Interviewer: An exposed tryptophan stands out at this site, on a helix beside cysteine-bearing loops. The target is a bacterial 2Fe-2S ferredoxin-type domain-containing protein, with this sequence: MAYKITINDHIYELDLEGEMPLLWVLRDVLGMAGTKFGCGRGLCGACTVLIDGAPTRSCITTLDSIGTSVVVTIEGIHKIPSGQRIQDAWLALDVSQCGYCQSGQIVSATALLNEKSKPTESDIDDGMGGNICRCGTYQRIRNAILLAAAG

The starting design is a 93-residue minibinder: GLEELKEIVRDNLKAAKTPFQAASVIDFMLFMLAPDDAEYAMNPDGTPNYEYYKEHVDKDILEEMFDLALDAVEDNPELKEEVEKIRDRALHH

The two are predicted to dock like this:
């Protein structure tokens, strides 16, 4: 079945199964590998994208559920002003170590900053609690969000 | 823990439709088996650093996890072939 979806300001016509997880549409079909596979069950946050600005787990979101919504992935996050500030802060504070979880972290952080331009530490903990990082960079992530909010 | 990782790997490999999807599940498996200081588990270009895993993960654990992965795809020759290629690189590279 043909689906027309908007990803990072581009419209794609996709003749795919409607039950296909958006994660695999992005990574496998479109070659947009910045969105990472993790637990596959919506629990770890590695697969997080924005759908109409809301942080969404792409591994459990089906292609046929997207409709006319706008998808933004890590590849397009810089086009959002808060996304650019988050990425700049990530670089300034050298947040990434292994890099695997950082795409989802950046996307979730962008959504948080869009909702709350001056987030408290509690706001950050609540908004980022669903994104797991095994490399232990949580304090750097918090500091980068605070830095991005200030600028 | 390891038992939860086994469950995740098994279930996602059984649901995988293409060799690329199976490879993505295996990449996650390897990432999760890396030591806590997994700074160099990924090459700069984003590909898995197979020499890292061979040197830093217990070989018996790697073999056990790959045996589980191969069992999960045993009825799909295309996926099995992909998992076997990755196994050879991770254990013999």
């Amino acid at each position: 079945m043909a689906y027309k979806i908007t990803i990072n300001d581009h419209i794609y016509e996709l003749d795919l199964e409607g039950e296909m997880p958006l994660l695999w549409v992005l990574r496998d079909v479109l070659g947009m590998a910045g969105t990472k596979f993790g637990c596959g069950r919506g629990l770890c946050g590695a697969c997080t994208v924005l759908i109409d600005g809301a942080p969404t787990r792409s591994c459990i979101t089906t292609l046929d559920s997207i409709g006319t919504s706008v998808v933004v992935t890590i590849e397009g996050i810089h086009k959002i002003p808060s996304g650019q500030r988050i990425q700049d802060a990530w670089l300034a504070l050298d947040v990434s170590q292994c890099g695997y979880c950082q795409s989802g972290q950046i996307v979730s952080a962008t959504a948080l900053l869009n909702e709350k331009s001056k987030p408290t530490e509690s706001d950050i903990d609540d908004g980022m609690g669903g994104n797991i990082c095994r490399c232990g960079t949580y304090q750097r992530i918090r500091n980068a969000i605070l830095l991005a909010a200030a600028g | 823990g390891l038992e939860e990782l086994k469950e995740i790997v098994r279930d996602n490999l059984k649901a995988a439709k293409t060799p690329f999807q199976a490879a993505s599940v295996i990449d996650f498996m390897l990432f999760m088996l890396a030591p806590d200081d997994a700074e160099y588990a990924m090459n700069p270009d984003g590909t898995p650093n197979y020499e890292y895993y061979k040197e830093h993960v217990d070989k018996d654990i790697l073999e056990e996890m790959f045996d589980l992965a191969l069992d999960a795809v045993e009825d799909n020759p295309e996926l099995k072939e992909e998992v076997e290629k990755i196994r050879d690189r991770a254990l013999h590279h």

How do they meet?

Designer: All structures and changes in binding here are computed, not measured. The binder's second helix lies across the target's Trp24, Arg27, Asp28, Phe37 and Tyr100. Its first helix reaches the target's Cys39 and Arg41, and a loop meets Arg134. Each mutant is compared with the baseline, the best design so far.

Interviewer: Is the T18H mutant predicted to bind worse than the baseline?

Designer: Yes, worse. The binder's Thr18, in the loop before the second helix, hydrogen bonds to the target's Asp28. With histidine, the complex has no reliable model. A bulky ring may be unable to reproduce the short hydroxyl's geometry.

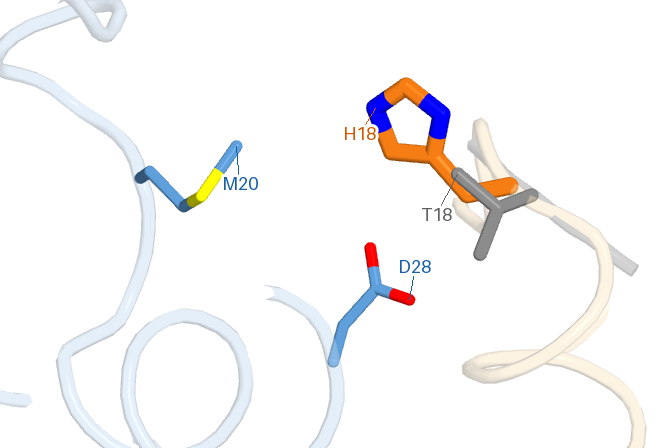
T18H near the target's Met20 and Asp28, with the old side chain gray, the new one orange and target residues blue. Only one of the repeated predictions is pictured each time, with dashes for its possible hydrogen bonds; the description keeps to bonds found in a majority of the models.

Interviewer: If the binder carried Q21Y/A34G, would its predicted binding get stronger?

Designer: No, it would weaken. The binder's Gln21, on the second helix, rests against the target's Trp24 and hydrogen bonds to Asp28, while the backbone of its Ala34 bonds to Arg134. The mutant's placement is uncertain. Tyrosine could crowd the site, or glycine could loosen the loop.

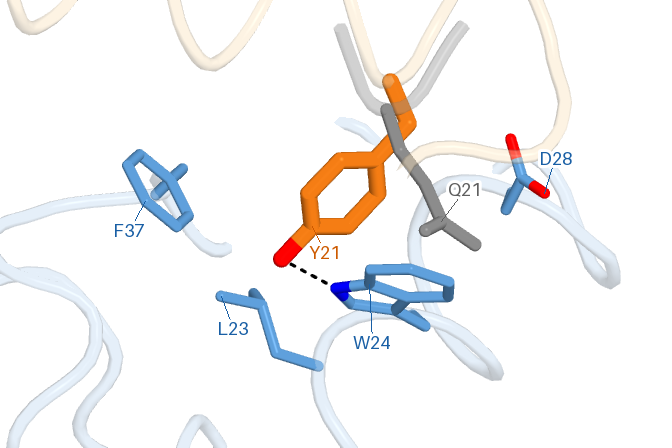
Q21Y with the target's Leu23, Trp24, Asp28 and Phe37.

Interviewer: Quick check on Q21E: gain, loss, or wash?

Designer: A predicted loss, with no dependable pose. Glutamate keeps glutamine's shape but cannot donate a hydrogen bond to the target's Asp28, and it brings a like charge. That suggests the amide itself matters.

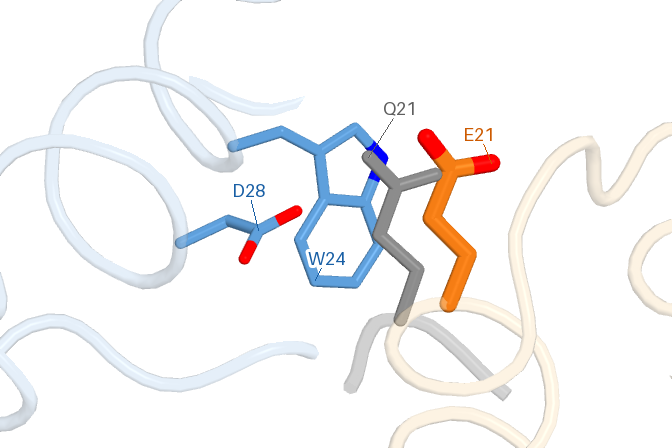
Q21E beside the target's Trp24 and Asp28.

Interviewer: Does F20S/Q21H reduce predicted binding?

Designer: Yes, it does. The binder's Phe20, on the second helix, covers the target's Arg27 and Asp28. Serine offers far less surface, and histidine changes the reach of the neighboring donor. With no trustworthy model, neither can be singled out.

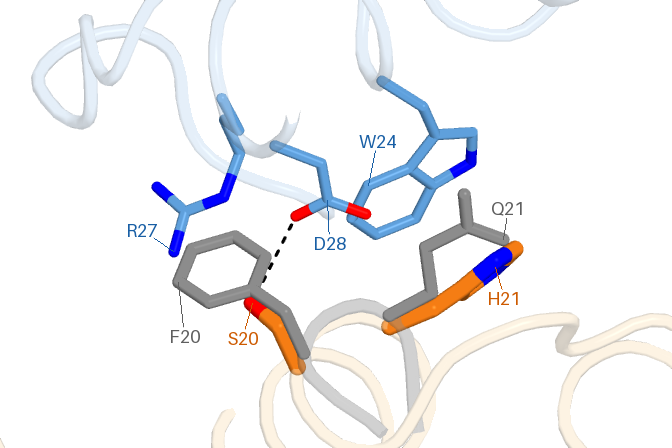
F20S/Q21H with the target's Trp24, Arg27 and Asp28.

Interviewer: Does D11W represent an improvement?

Designer: No, a predicted regression. The binder's Asp11, on the first helix, forms a salt bridge with the target's Arg41. Tryptophan can stack on arginine in principle, but no convincing complex emerges, so the charge pair probably counts for more.

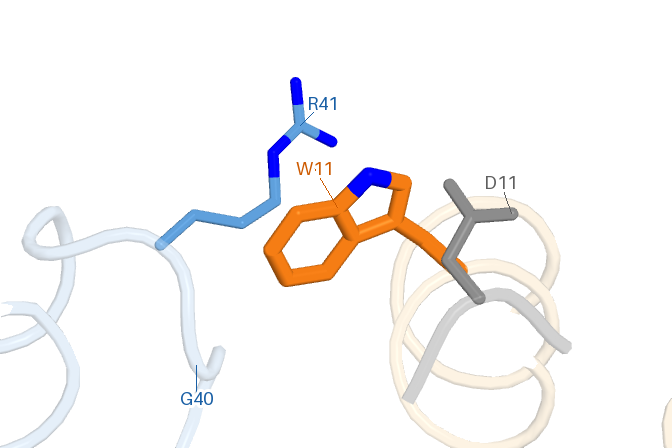
D11W near the target's Gly40 and Arg41.

Interviewer: Is Q21W/F28W expected to bind worse than the baseline?

Designer: Yes, worse. The binder's Phe28, on the second helix, nestles against the target's Phe37, Gly38, Cys39 and Tyr100. A larger ring may not fit there, and the other replacement removes the amide that meets Asp28. The docking is too uncertain to tell.

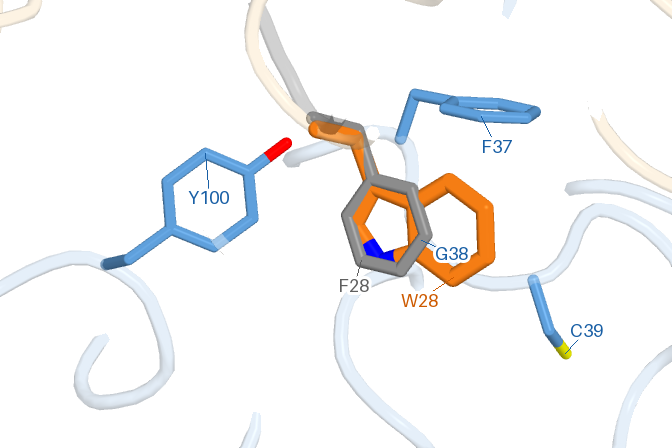
F28W against the target's Phe37, Gly38, Cys39 and Tyr100.

Interviewer: Would F31G/E39D strengthen binding?

Designer: No, it is predicted to weaken it, and the binder has no clear placement. Its Phe31 lies against the target's Cys98, Tyr100 and Arg134, whereas its loop residue Glu39 only grazes Gln97 and Cys98. I suspect the glycine, which removes a ring and tends to destabilize helices, but it isn't isolated.

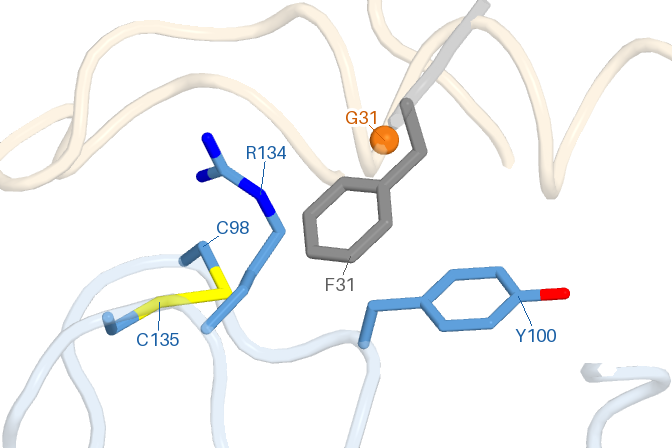
F31G with the target's Cys98, Tyr100, Arg134 and Cys135.

Interviewer: N12M/P35F: gain, loss, or wash?

Designer: A loss, by prediction. The binder's Asn12, on the first helix, touches the target's Phe37 and hydrogen bonds to the Cys39 backbone, and its Pro35 makes a backbone bond to Arg134. Methionine lacks the amide, and phenylalanine frees a loop that proline constrains. The pose is unresolved, so either could matter.

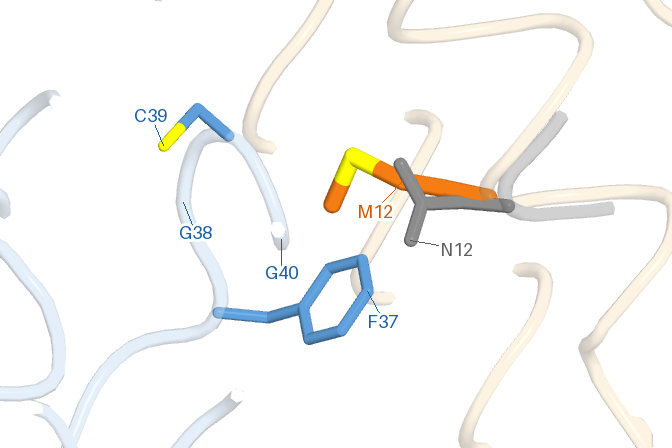
N12M beside the target's Phe37, Gly38, Cys39 and Gly40.

Interviewer: Does N12D/S24N reduce binding?

Designer: No, predicted binding holds, and the baseline stays. The binder's Asp12 still touches Phe37 but loses the bond to Cys39. On the second helix, its Asn24 keeps serine's contact with the target's Trp24 and hydrogen bond to Arg27, and also reaches Phe37. The binder's Phe28 slips off Tyr100. Gains and losses may cancel.

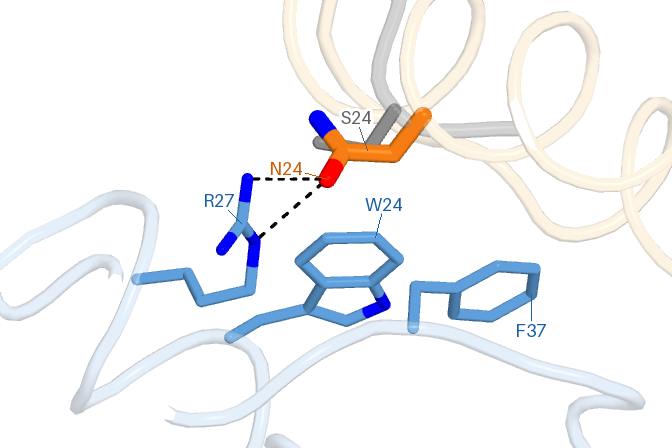
S24N with the target's Trp24, Arg27 and Phe37.

Interviewer: Is V25Y/F28T an improvement?

Designer: No, a computed regression, without a credible complex. The binder's Val25 and Phe28, a helical turn apart, both lean on the target's Phe37. Tyrosine may overfill the smaller spot while threonine leaves the larger one bare.

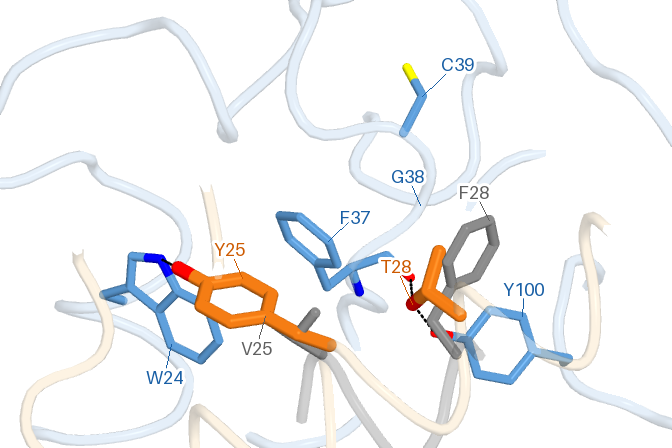
V25Y/F28T with the target's Trp24, Phe37, Gly38, Cys39 and Tyr100.

Interviewer: Is the S24D mutant worse at binding than the baseline?

Designer: No, it is predicted to be far better, and becomes the baseline. Serine's hydrogen bond to the target's Arg27 turns into a salt bridge. The aspartate keeps the Trp24 contact and adds Phe37, while the binder's Phe20 also reaches Trp24. Asparagine reached Phe37 too without a net gain, which points to charge, although that mutant also carried N12D.

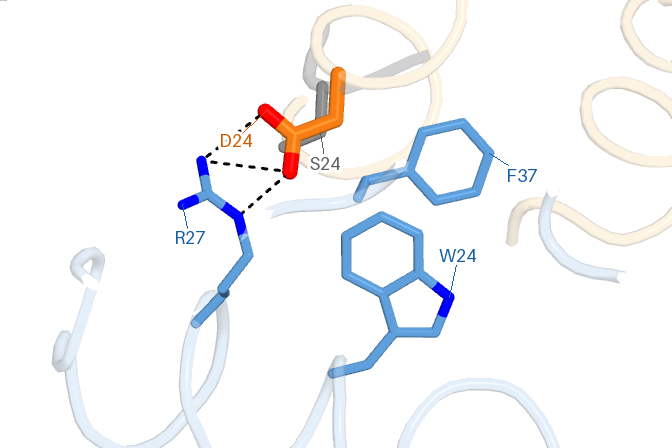
S24D with the target's Trp24, Arg27 and Phe37.

Interviewer: If the binder now carried Q21V/P35Q, would binding get stronger?

Designer: No, the prediction is that it would weaken. The binder's Val21 still touches the target's Trp24 but cannot hydrogen bond to Asp28, while its Gln35 retains the backbone bond to Arg134. Elsewhere, the binder's Glu7 loses contact with Arg41, Phe20 with Trp24, and Asp24 with Phe37. The missing amide is a plausible cause, though proline's rigidity goes too.

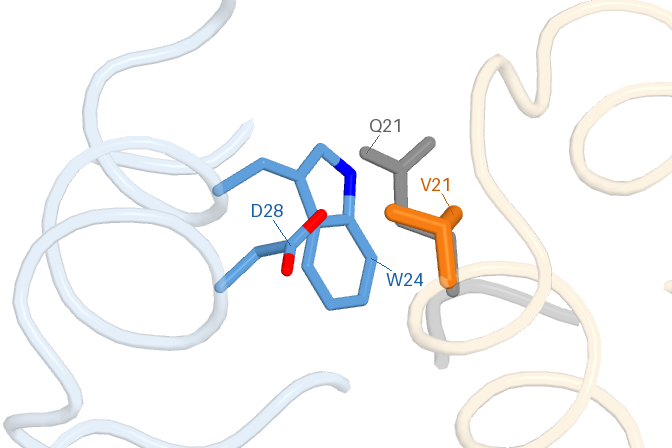
Q21V beside the target's Trp24 and Asp28.

Interviewer: And F31Y/G46A: gain, loss, or wash?

Designer: A predicted gain, and both replacements carry forward. The binder's Tyr31 keeps a ring against the target's Tyr100 and Arg134, though the Cys98 contact drops out in this model. Its loop residue 46, with no steady contact as glycine, touches Lys36 and Tyr100 as alanine. The binder's Phe20 leaves Trp24. The added methyl may help, but the credit can't be divided.

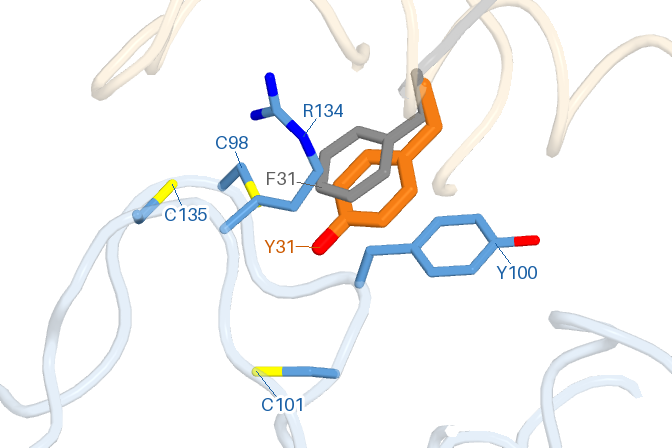
F31Y with the target's Cys98, Tyr100, Cys101, Arg134 and Cys135.

Interviewer: Does I8E/A15R reduce binding?

Designer: No, it increases predicted binding, making this the baseline. Both sit on the binder's first helix. Its Glu8 touches the target's Cys39 and Arg41 as isoleucine did, with no salt bridge evident. Its Arg15 spans a gap alanine couldn't, hydrogen bonding to the backbone of the target's Gly40 and Cys59.

The second helix gains contacts too: Gln21 packs against the target's Asp28, Val25 reaches Trp24, and Asp24 hydrogen bonds to that tryptophan. The binder's Glu39 and Ala46 lose Gln97 and Lys36, respectively. Arginine's reach is an appealing explanation, but only the pair is assessed.

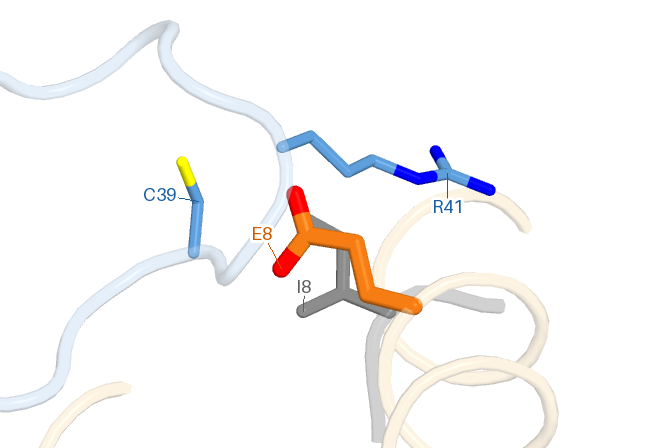
I8E beside the target's Cys39 and Arg41.

Interviewer: Does E7D/F20E represent an improvement?

Designer: No, a predicted regression. The binder's Glu7, on the first helix, only brushes the target's Arg41, and Asp7 makes a backbone hydrogen bond with it. But the binder's Glu20 swaps a ring covering Arg27 and Asp28 for a negative charge close to that aspartate, and its Asp24 stops packing on Trp24. Repulsion and lost cover likely outweigh the new bond.

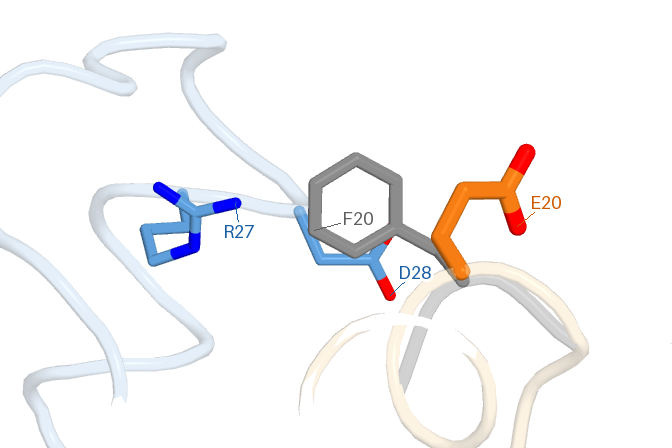
F20E near the target's Arg27 and Asp28.

Interviewer: Is Y31D predicted to bind worse than the baseline?

Designer: Yes, worse. In the baseline, the binder's Tyr31 lies against the target's Cys98, Tyr100 and Arg134. Aspartate keeps the backbone bond to Arg134 and adds a salt bridge, but gives up that packing. The binder's Met32 also loses Arg134, though its Ala16 gains Trp24. Since the binder's Asp36 already pairs with Arg134, another acid probably adds less than the ring does.

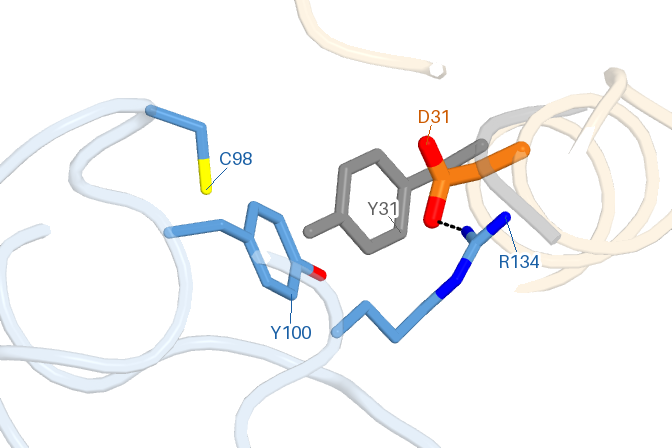
Y31D with the target's Cys98, Tyr100 and Arg134.

Interviewer: Would Q21Y/D36Q make binding stronger?

Designer: No, predicted binding would be far weaker, with no reliable pose. The replacements remove the amide that bonds to the target's Asp28 and the loop charge that pairs with Arg134. Disturbing both anchors may explain the size of the drop.

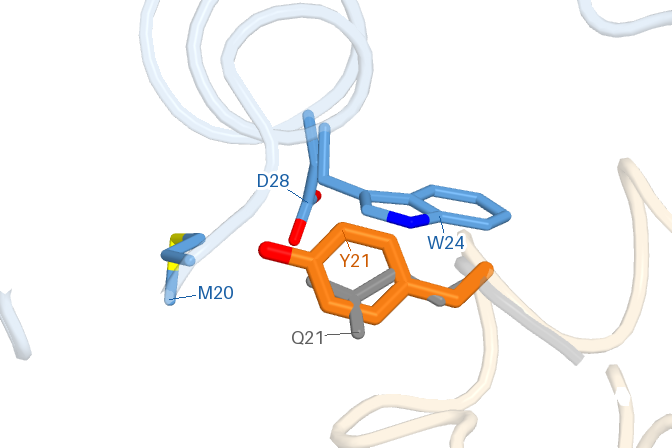
Q21Y with the target's Met20, Trp24 and Asp28.

Interviewer: Which design comes out best overall?

Designer: The one carrying I8E/A15R/S24D/F31Y/G46A, which has a confidently modelled interface and is predicted to bind far better than the start: GLEELKEEVRDNLKRAKTPFQAADVIDFMLYMLAPDDAEYAMNPDATPNYEYYKEHVDKDILEEMFDLALDAVEDNPELKEEVEKIRDRALHH

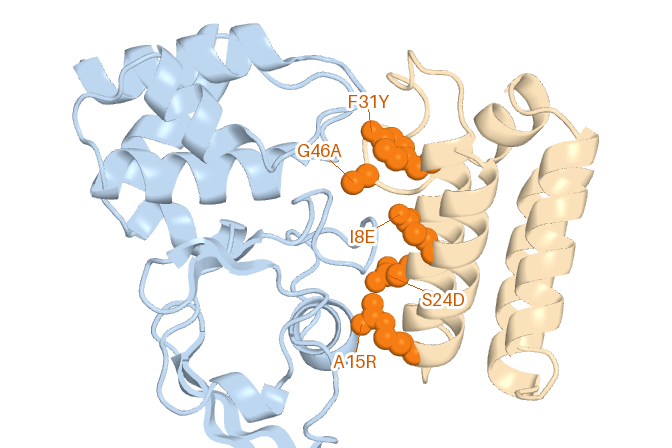
The final complex, with the target pale blue, the binder pale orange and side chains that differ from the start as orange spheres.

Interviewer: So what does this target want from a binder?

Designer: The predictions most clearly favor aspartate at binder position 24, facing the target's Arg27 beside Trp24. Around the target's Asp28, they favor the hydrogen bond donors Thr18 and Gln21, with Phe20 as cover. Along the rest of the second helix, they favor compact Val25, Phe28 against the target's Cys39 loop, and an aromatic ring at 31 against Tyr100 and Arg134.

At the edges, the favored binder keeps Asp11 for the target's Arg41, Asp36 for Arg134, and Asn12 for the Cys39 backbone. Glu8 with a long, backbone-bonding Arg15 is supported only as a pair, as is Tyr31 with Ala46.

The predictions argue against acids near the target's Asp28, bulky rings in place of the binder's polar anchors, and stripping away its interface aromatics, even in exchange for a salt bridge.